# Designing a minibinder against NlpE

The target was the copper resistance protein NlpE from Reyranella.

Target sequence: MRAIAKILGGVAPLILSTGAFAQDWTPTKPVWDQADRLTCKETFRYYCKPTGQWQCLSRTGRANFRIDFRRNKVAWDDTAAGWDIKGRAFKAYPLMSPDKPAMSLLLSDGRLFKFLYKAKDQKGPYDLEARLLGYEDPGPEVTDFTCSRS

Starting binder: MNTVEFLKSGISDSPVGIEVAIEPLSDPSAREFLKKNGLSDEEIEKKLEAYIELGKKLKEKLKKEQ

A model of the two together, with the target as the first chain:
């Protein structure tokens, strides 16, 4: 446990980094109501070989995946590859229901892009975790991201 | 092949293929999009049921092999 001791004697020396870590999101609203754009960095990529074996490959590429909720567009920074947002789904975590929260974008080629707000016990300079699910020759592929308001 | 063609094709039994299929087949906006692209409600439900069953079997298999 990392203790924040800022309260014990009034103004304590800063022992935390600040900035993007301090952003608050309202988890009962979808991300597209609270931000115009996101920048997402790939953290991991999973895909399967056609022979039924699957492989997990970690790719630490520097290209960003940008999401523009106002214009309904998503794209990689370093290519012309991009898609339109064709649908959005949101269901906040209901207190009295077993249903899971959902926050997702359907893209024009059928890919699904899902988001979760960062859990309070997770560290790192980002606001959301995200997952892109789709097919990329030669097979089905999942890409994980961390995303921030941009 | 693109993601829509993948979802319309046969059933993938790989771990990643199962995950890539289950999520859109159960997502409300993705289901509407798939219907506009030629899948019926019946086909979507049958595929979803098949993939859920495959996911259960795969999870059980991985537990025993660990």
């Amino acid at each position: 446990m990392r203790a924040i001791a800022k309260i014990l004697g009034g103004v304590a020396p800063l022992i935390l980094s600040t900035g993007a870590f301090a952003q608050d999101w309202t988890p009962t609203k979808p991300v597209w109501d609270q931000a115009d754009r996101l920048t997402c960095k790939e953290t991991f990529r999973y895909y399967c070989k056609p022979t039924g074996q699957w492989q997990c490959l970690s790719r630490t590429g520097r290209a960003n995946f940008r999401i523009d909720f106002r214009r309904n567009k998503v794209a990689w920074d370093d290519t012309a590859a991009g898609w339109d947002i064709k649908g959005r789904a949101f269901k906040a975590y209901p207190l009295m229901s077993p249903d899971k929260p959902a926050m997702s974008l359907l893209l024009s080629d059928g890919r699904l892009f899902k988001f979760l707000y960062k859990a309070k016990d997770q560290k790192g300079p980002y606001d959301l975790e995200a997952r892109l699910l789709g097919y990329e020759d030669p097979g089905p592929e999942v890409t994980d991201f961390t995303c921030s308001r941009s | 092949m693109n993601t829509v063609e993948f979802l319309k094709s046969g059933i993938s039994d790989s771990p990643v293929g199962i995950e890539v299929a289950i999520e859109p087949l159960s997502d409300p906006s993705a289901r509407e999009f798939l219907k506009k692209n030629g899948l019926s409600d019946e086909e979507i439900e049958k595929k979803l049921e098949a993939y859920i069953e495959l996911g259960k079997k795969l999870k059980e298999k991985l537990k025993k092999e660990q």

All structures and binding outcomes here were computed, and none was measured experimentally.

## Helix 2 and the N-terminus

The first candidate carried Glu23Gln, in the binder's helix 2. The glutamate had formed a salt bridge with target Lys114 and packed against it and Leu133. The model predicted essentially unaltered binding, so the starting design remained the current lead. Glutamine kept the packing and hydrogen-bonded to Lys114, suggesting that a neutral polar group of equal reach could replace the charge.

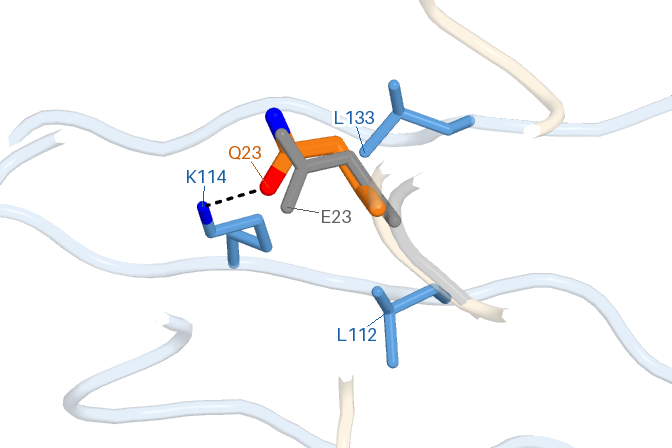
Glu23Gln with target Leu112, Lys114 and Leu133; the old side chain is gray, the new one orange and target residues blue. The close-ups each come from a single predicted structure, whose polar contacts are dashed; the description keeps to bonds found in a majority of the models.

Met1Val changed the binder's first residue, which rested on target Tyr135. It was flagged as probably neutral for predicted affinity and was not kept. Valine touched the same ring, so methionine's length seemed unnecessary.

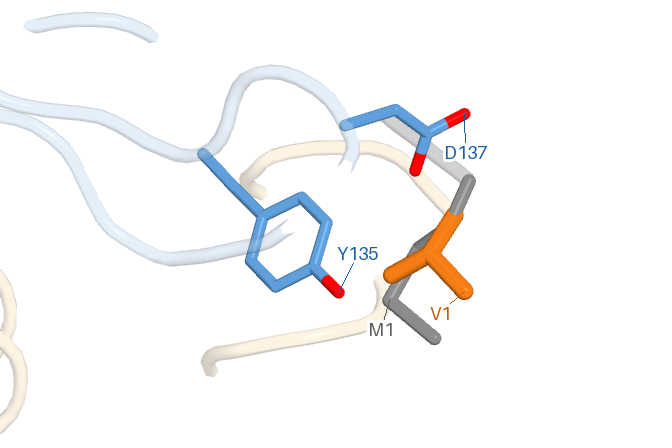
Met1Val with target Tyr135 and Asp137.

Glu23Leu returned to the glutamate that paired with target Lys114. This variant showed poorer predicted binding and was dropped. Leucine packed on target Leu112 instead of Lys114 and Leu133, while binder Asp27 and Ser29 also lost contacts. Unlike glutamine, it offered the lysine no polar partner, which probably explained the difference.

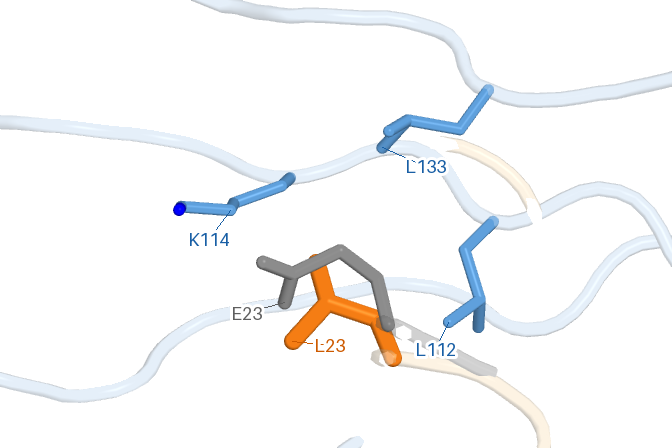
Glu23Leu with target Leu112, Lys114 and Leu133.

## Helices 2 and 3 and their connecting loop

Phe33Gln replaced a helix 3 ring that lay against target Lys86, Leu106 and Gly110. The model indicated improved binding, and this candidate became the current lead. Gln33 retained only Leu106, but binder Pro28 gained contact with target Ala89, and Ser29 with Leu106. Binder Glu19 and Val20 drew away from target Leu133. Removing the bulky ring may have let the start of helix 3 settle closer to the target's strands.

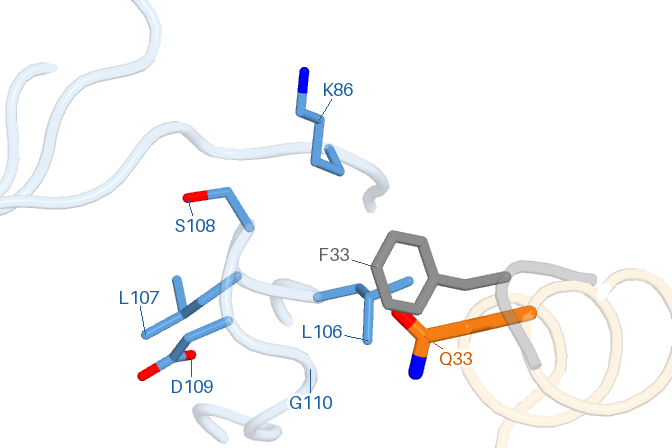
Phe33Gln with target Lys86 and Leu106 through Gly110.

Val16Ile enlarged a helix 2 residue nestled among target Tyr46, Tyr47, Cys48, Pro140 and Glu141. Predicted affinity hardly moved, and valine stayed. Isoleucine kept all these neighbors except Tyr46, while binder Glu19 lost its hydrogen bond to Tyr46 and its contact with Val142. The site apparently accepted an extra methylene without rewarding it.

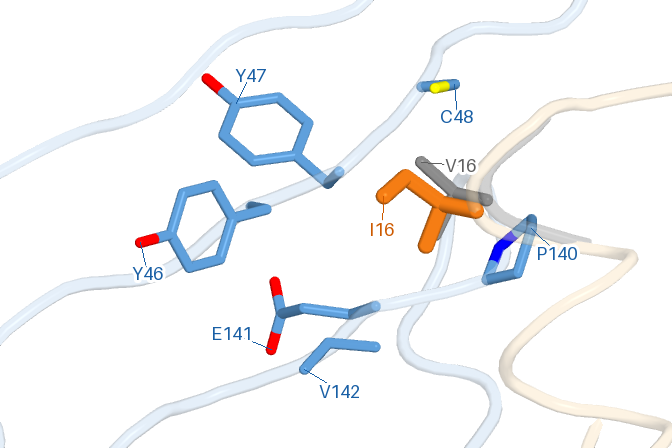
Val16Ile with target Tyr46, Tyr47, Cys48, Pro140, Glu141 and Val142.

Ser29Asn altered a helix 3 serine that touched target Gly87 and Leu106. The variant showed about the same computed binding and was not adopted. Asparagine preserved both contacts and added a hydrogen bond to the backbone of target Arg88. That bond may merely have replaced one to water.

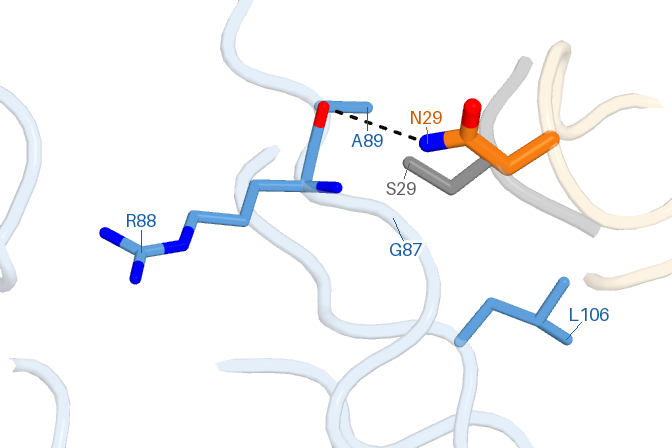
Ser29Asn with target Gly87, Arg88, Ala89 and Leu106.

Asp27Asn neutralized a loop residue that hydrogen-bonded to target Ser104 and packed on Leu112. The model predicted impaired binding, so aspartate was retained. Asparagine only grazed target Ala89, Ser104 and Leu112, and binder Pro28 left Ala89. New contacts elsewhere, including a backbone hydrogen bond between binder Val4 and target Asp109, did not compensate. The carboxylate, a stronger hydrogen-bond acceptor than the amide, probably anchored this loop.

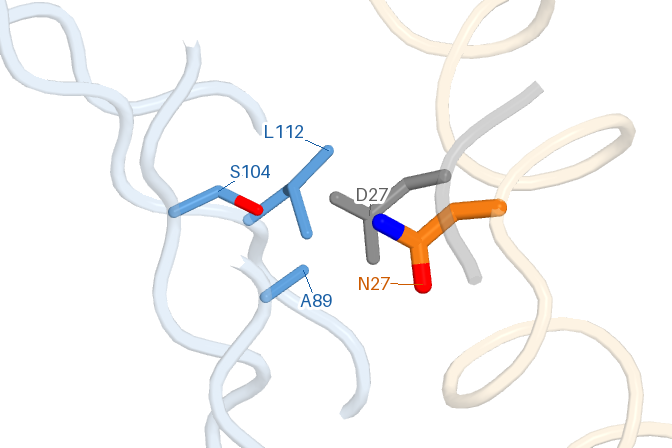
Asp27Asn with target Ala89, Ser104 and Leu112.

## The N-terminal loop and the middle of helix 2

Asn2Asp added a negative charge to a binder residue that only brushed target Tyr135. It was flagged for a large loss of predicted affinity and discarded. The binder could no longer be placed reliably on the target, a result that asparagine's slight contact did not explain.

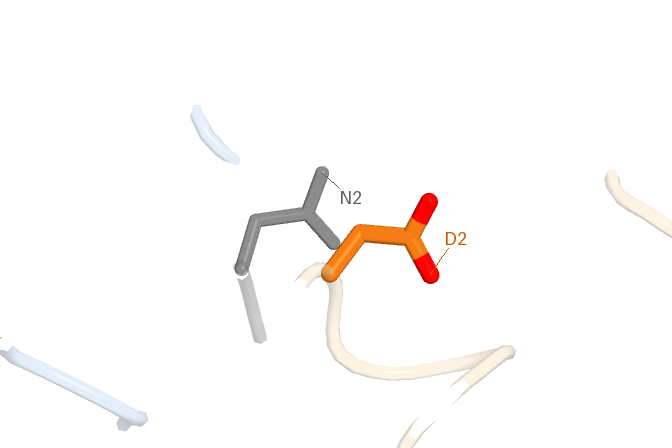
Asn2Asp laid onto the earlier design's pose, with no target residue close enough to draw.

Val20Leu lengthened a helix 2 side chain that sat against target Gly134, Pro140 and Glu141. The variant showed much poorer predicted binding and was set aside. No dependable binding arrangement emerged. Because glycine lacks a side chain, the helix probably lay close to the target backbone here, leaving little room for leucine.

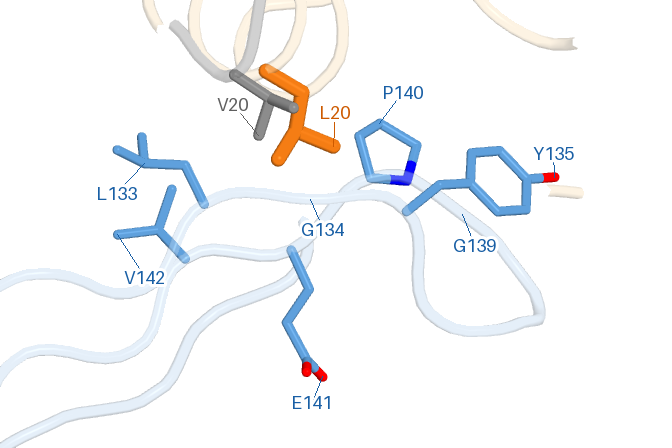
Val20Leu laid onto the earlier design's pose, with target Leu133 through Tyr135 and Gly139 through Val142.

Glu23Asp shortened the binder's salt-bridge partner for target Lys114 while keeping its charge. Modelled binding was severely impaired, and glutamate stayed. The binder's position became uncertain. Together with the glutamine and leucine candidates, this suggested that the site needed a polar tip on a sufficiently long side chain. Aspartate's lower helix propensity may also have contributed.

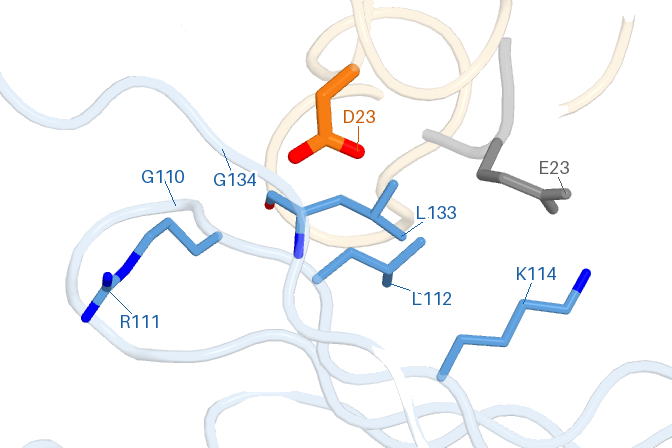
Glu23Asp laid onto the earlier design's pose, with target Gly110, Arg111, Leu112, Lys114, Leu133 and Gly134.

## The binder's loops

Asn2Met put a flexible hydrophobic chain in place of the asparagine that skimmed target Tyr135. It was flagged for a steep fall in predicted affinity and was not kept. Again no convincing complex formed in the model, so added charge could not be the whole explanation at this position.

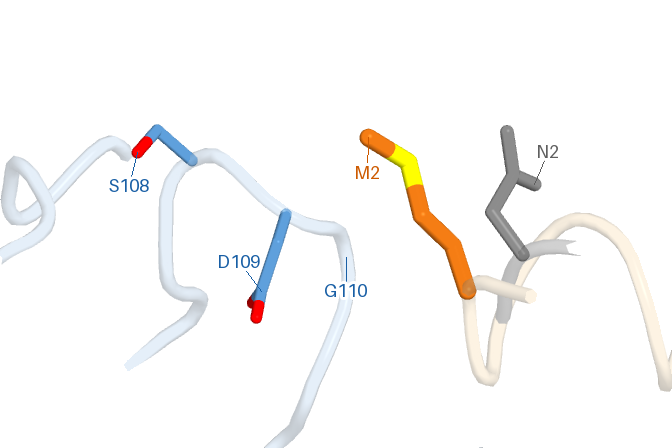
Asn2Met with target Ser108, Asp109 and Gly110.

Asn2Tyr placed an aromatic ring at the same lightly contacting position. This variant showed far weaker computed binding and was rejected, with no trustworthy placement on the target. Since acidic, aliphatic and aromatic replacements had all fared alike, asparagine may have served the binder's own structure, perhaps by capping helix 1.

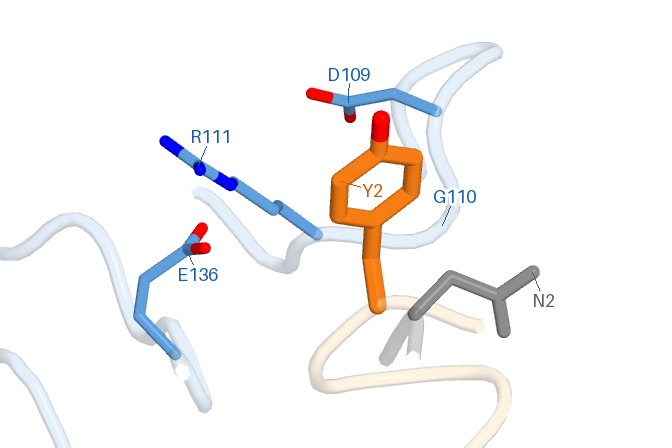
Asn2Tyr with target Asp109, Gly110, Arg111 and Glu136.

Asp27Tyr exchanged the loop aspartate beside target Ser104 and Leu112 for a much larger residue. The model predicted greatly impaired binding, and the current lead stood. The complex was too uncertain for contacts to be assigned. Like asparagine, tyrosine removed the carboxylate, and its bulk may also have crowded the loop.

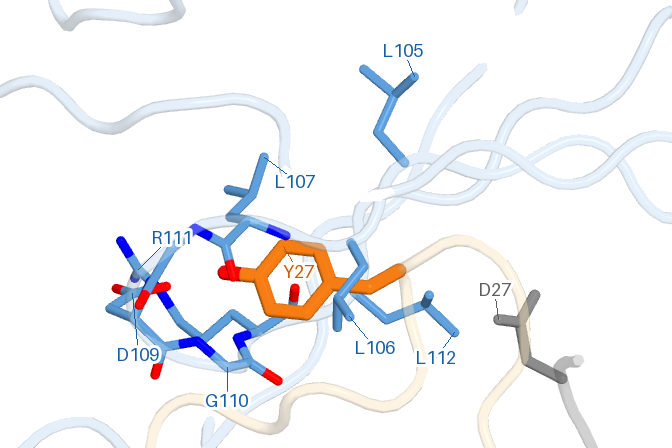
Asp27Tyr laid onto the earlier design's pose, with target Leu105 through Leu112.

Asp13Thr changed a loop residue ahead of helix 2 that had no consistent contact with the target. It was flagged for a major drop in predicted affinity and was not carried forward. No reliable docked structure resulted. The contacts offered no explanation, although aspartate may have helped shape the turn into the helix.

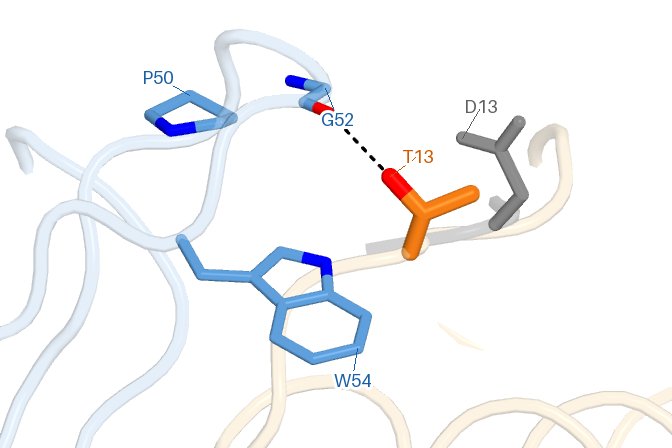
Asp13Thr with target Pro50, Gly52 and Trp54.

## Around target Leu112 and Leu106

Pro24Val replaced a helix 2 proline that packed on target Leu112. The variant showed better predicted binding and became the current lead, now carrying both Gln33 and Val24. Valine kept the Leu112 contact. Binder Val20 regained target Leu133 but left Pro140, while binder Thr3 and Glu19 lost target Arg111 and Val142, respectively. Valine restored the backbone NH that proline lacks, and may have regularized the helix while remaining small and hydrophobic.

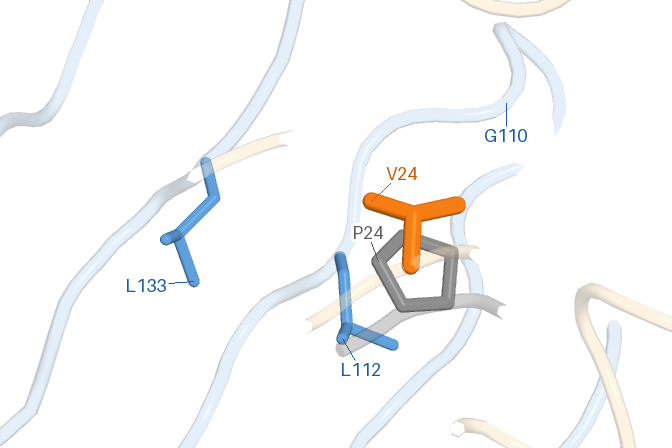
Pro24Val with target Gly110, Leu112 and Leu133.

Ala30Leu enlarged a helix 3 residue that barely reached target Leu106. The model indicated impaired binding, so alanine was kept. Leucine packed on target Ser104, Leu112 and Lys114, but the whole binder shifted. Binder Met1 left target Tyr135, and Thr3 exchanged its packing on Gly110 and Gly134 for hydrogen bonds to the Gly110 backbone. The larger side chain probably acted as a wedge, gaining local contacts at the expense of the overall fit.

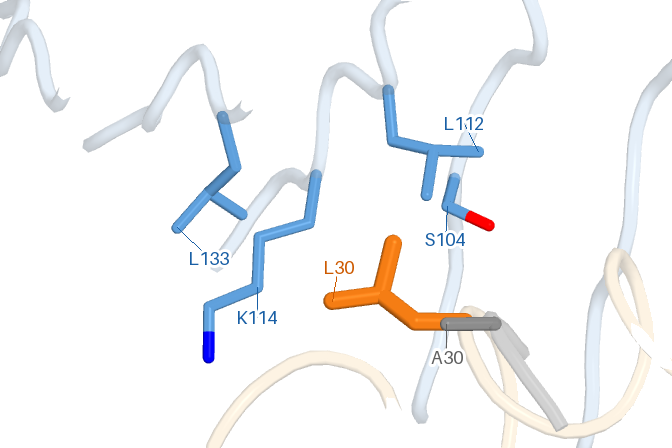
Ala30Leu with target Ser104, Leu112, Lys114 and Leu133, the old binder laid onto the new pose.

Ser29Asp introduced a charge where the binder's serine met target Gly87 and Leu106. It was flagged for a large loss of predicted affinity and dropped. Aspartate retained only Leu106. Binder Val24 lost target Leu112, Pro28 lost Ala89, and Asp27 lost its hydrogen bond to Ser104. The similarly sized asparagine had been tolerated in an earlier lead, so charge was the likelier cause, perhaps through partial burial or repulsion from binder Asp27.

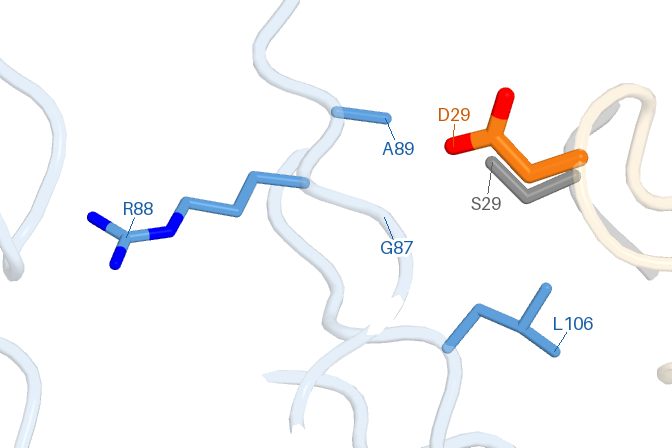
Ser29Asp with target Gly87, Arg88, Ala89 and Leu106.

## What the target asks of a binder

The best design combined Phe33Gln and Pro24Val. Its interface was modelled with confidence, and its predicted binding was far better than that of the starting design.

Final binder: MNTVEFLKSGISDSPVGIEVAIEVLSDPSAREQLKKNGLSDEEIEKKLEAYIELGKKLKEKLKKEQ

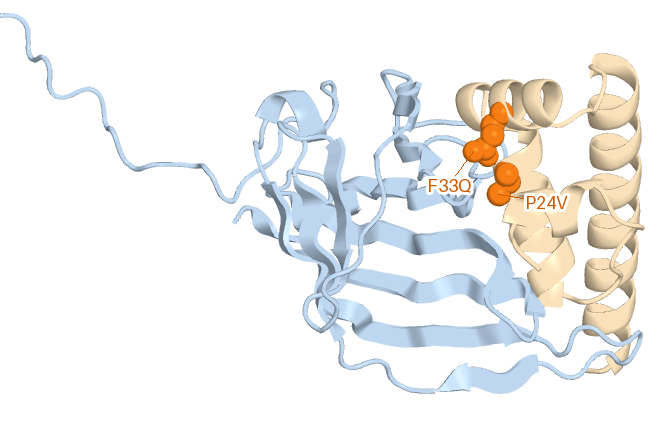
The final complex, with the target pale blue, the binder pale orange and the side chains that differ from the start as orange spheres.

The predictions favored a closely fitting helix 2 with compact hydrophobic side chains. These were valine or isoleucine at 16, by target Tyr47, Cys48 and Pro140; valine at 20, on Leu133 and Gly134; and valine rather than proline at 24, on Leu112. Binder position 23 needed a long polar residue, glutamate or glutamine, to meet target Lys114.

Beyond that helix, they favored aspartate at 27 for target Ser104, a small neutral polar residue at 29, alanine at 30, and glutamine rather than phenylalanine at 33, beside target Leu106. Binder Thr3 and Phe6 against target Tyr135, Pro15 against Trp54 and Glu19 against Arg131 also supported the modelled interface, but were never varied.

The edits to avoid, by these predictions, were added bulk at 20, 27 or 30, a shortened or nonpolar residue at 23, loss of the carboxylate at 27 and a negative charge at 29. Binder Asn2 and Asp13 were also best left alone, despite touching the target so little.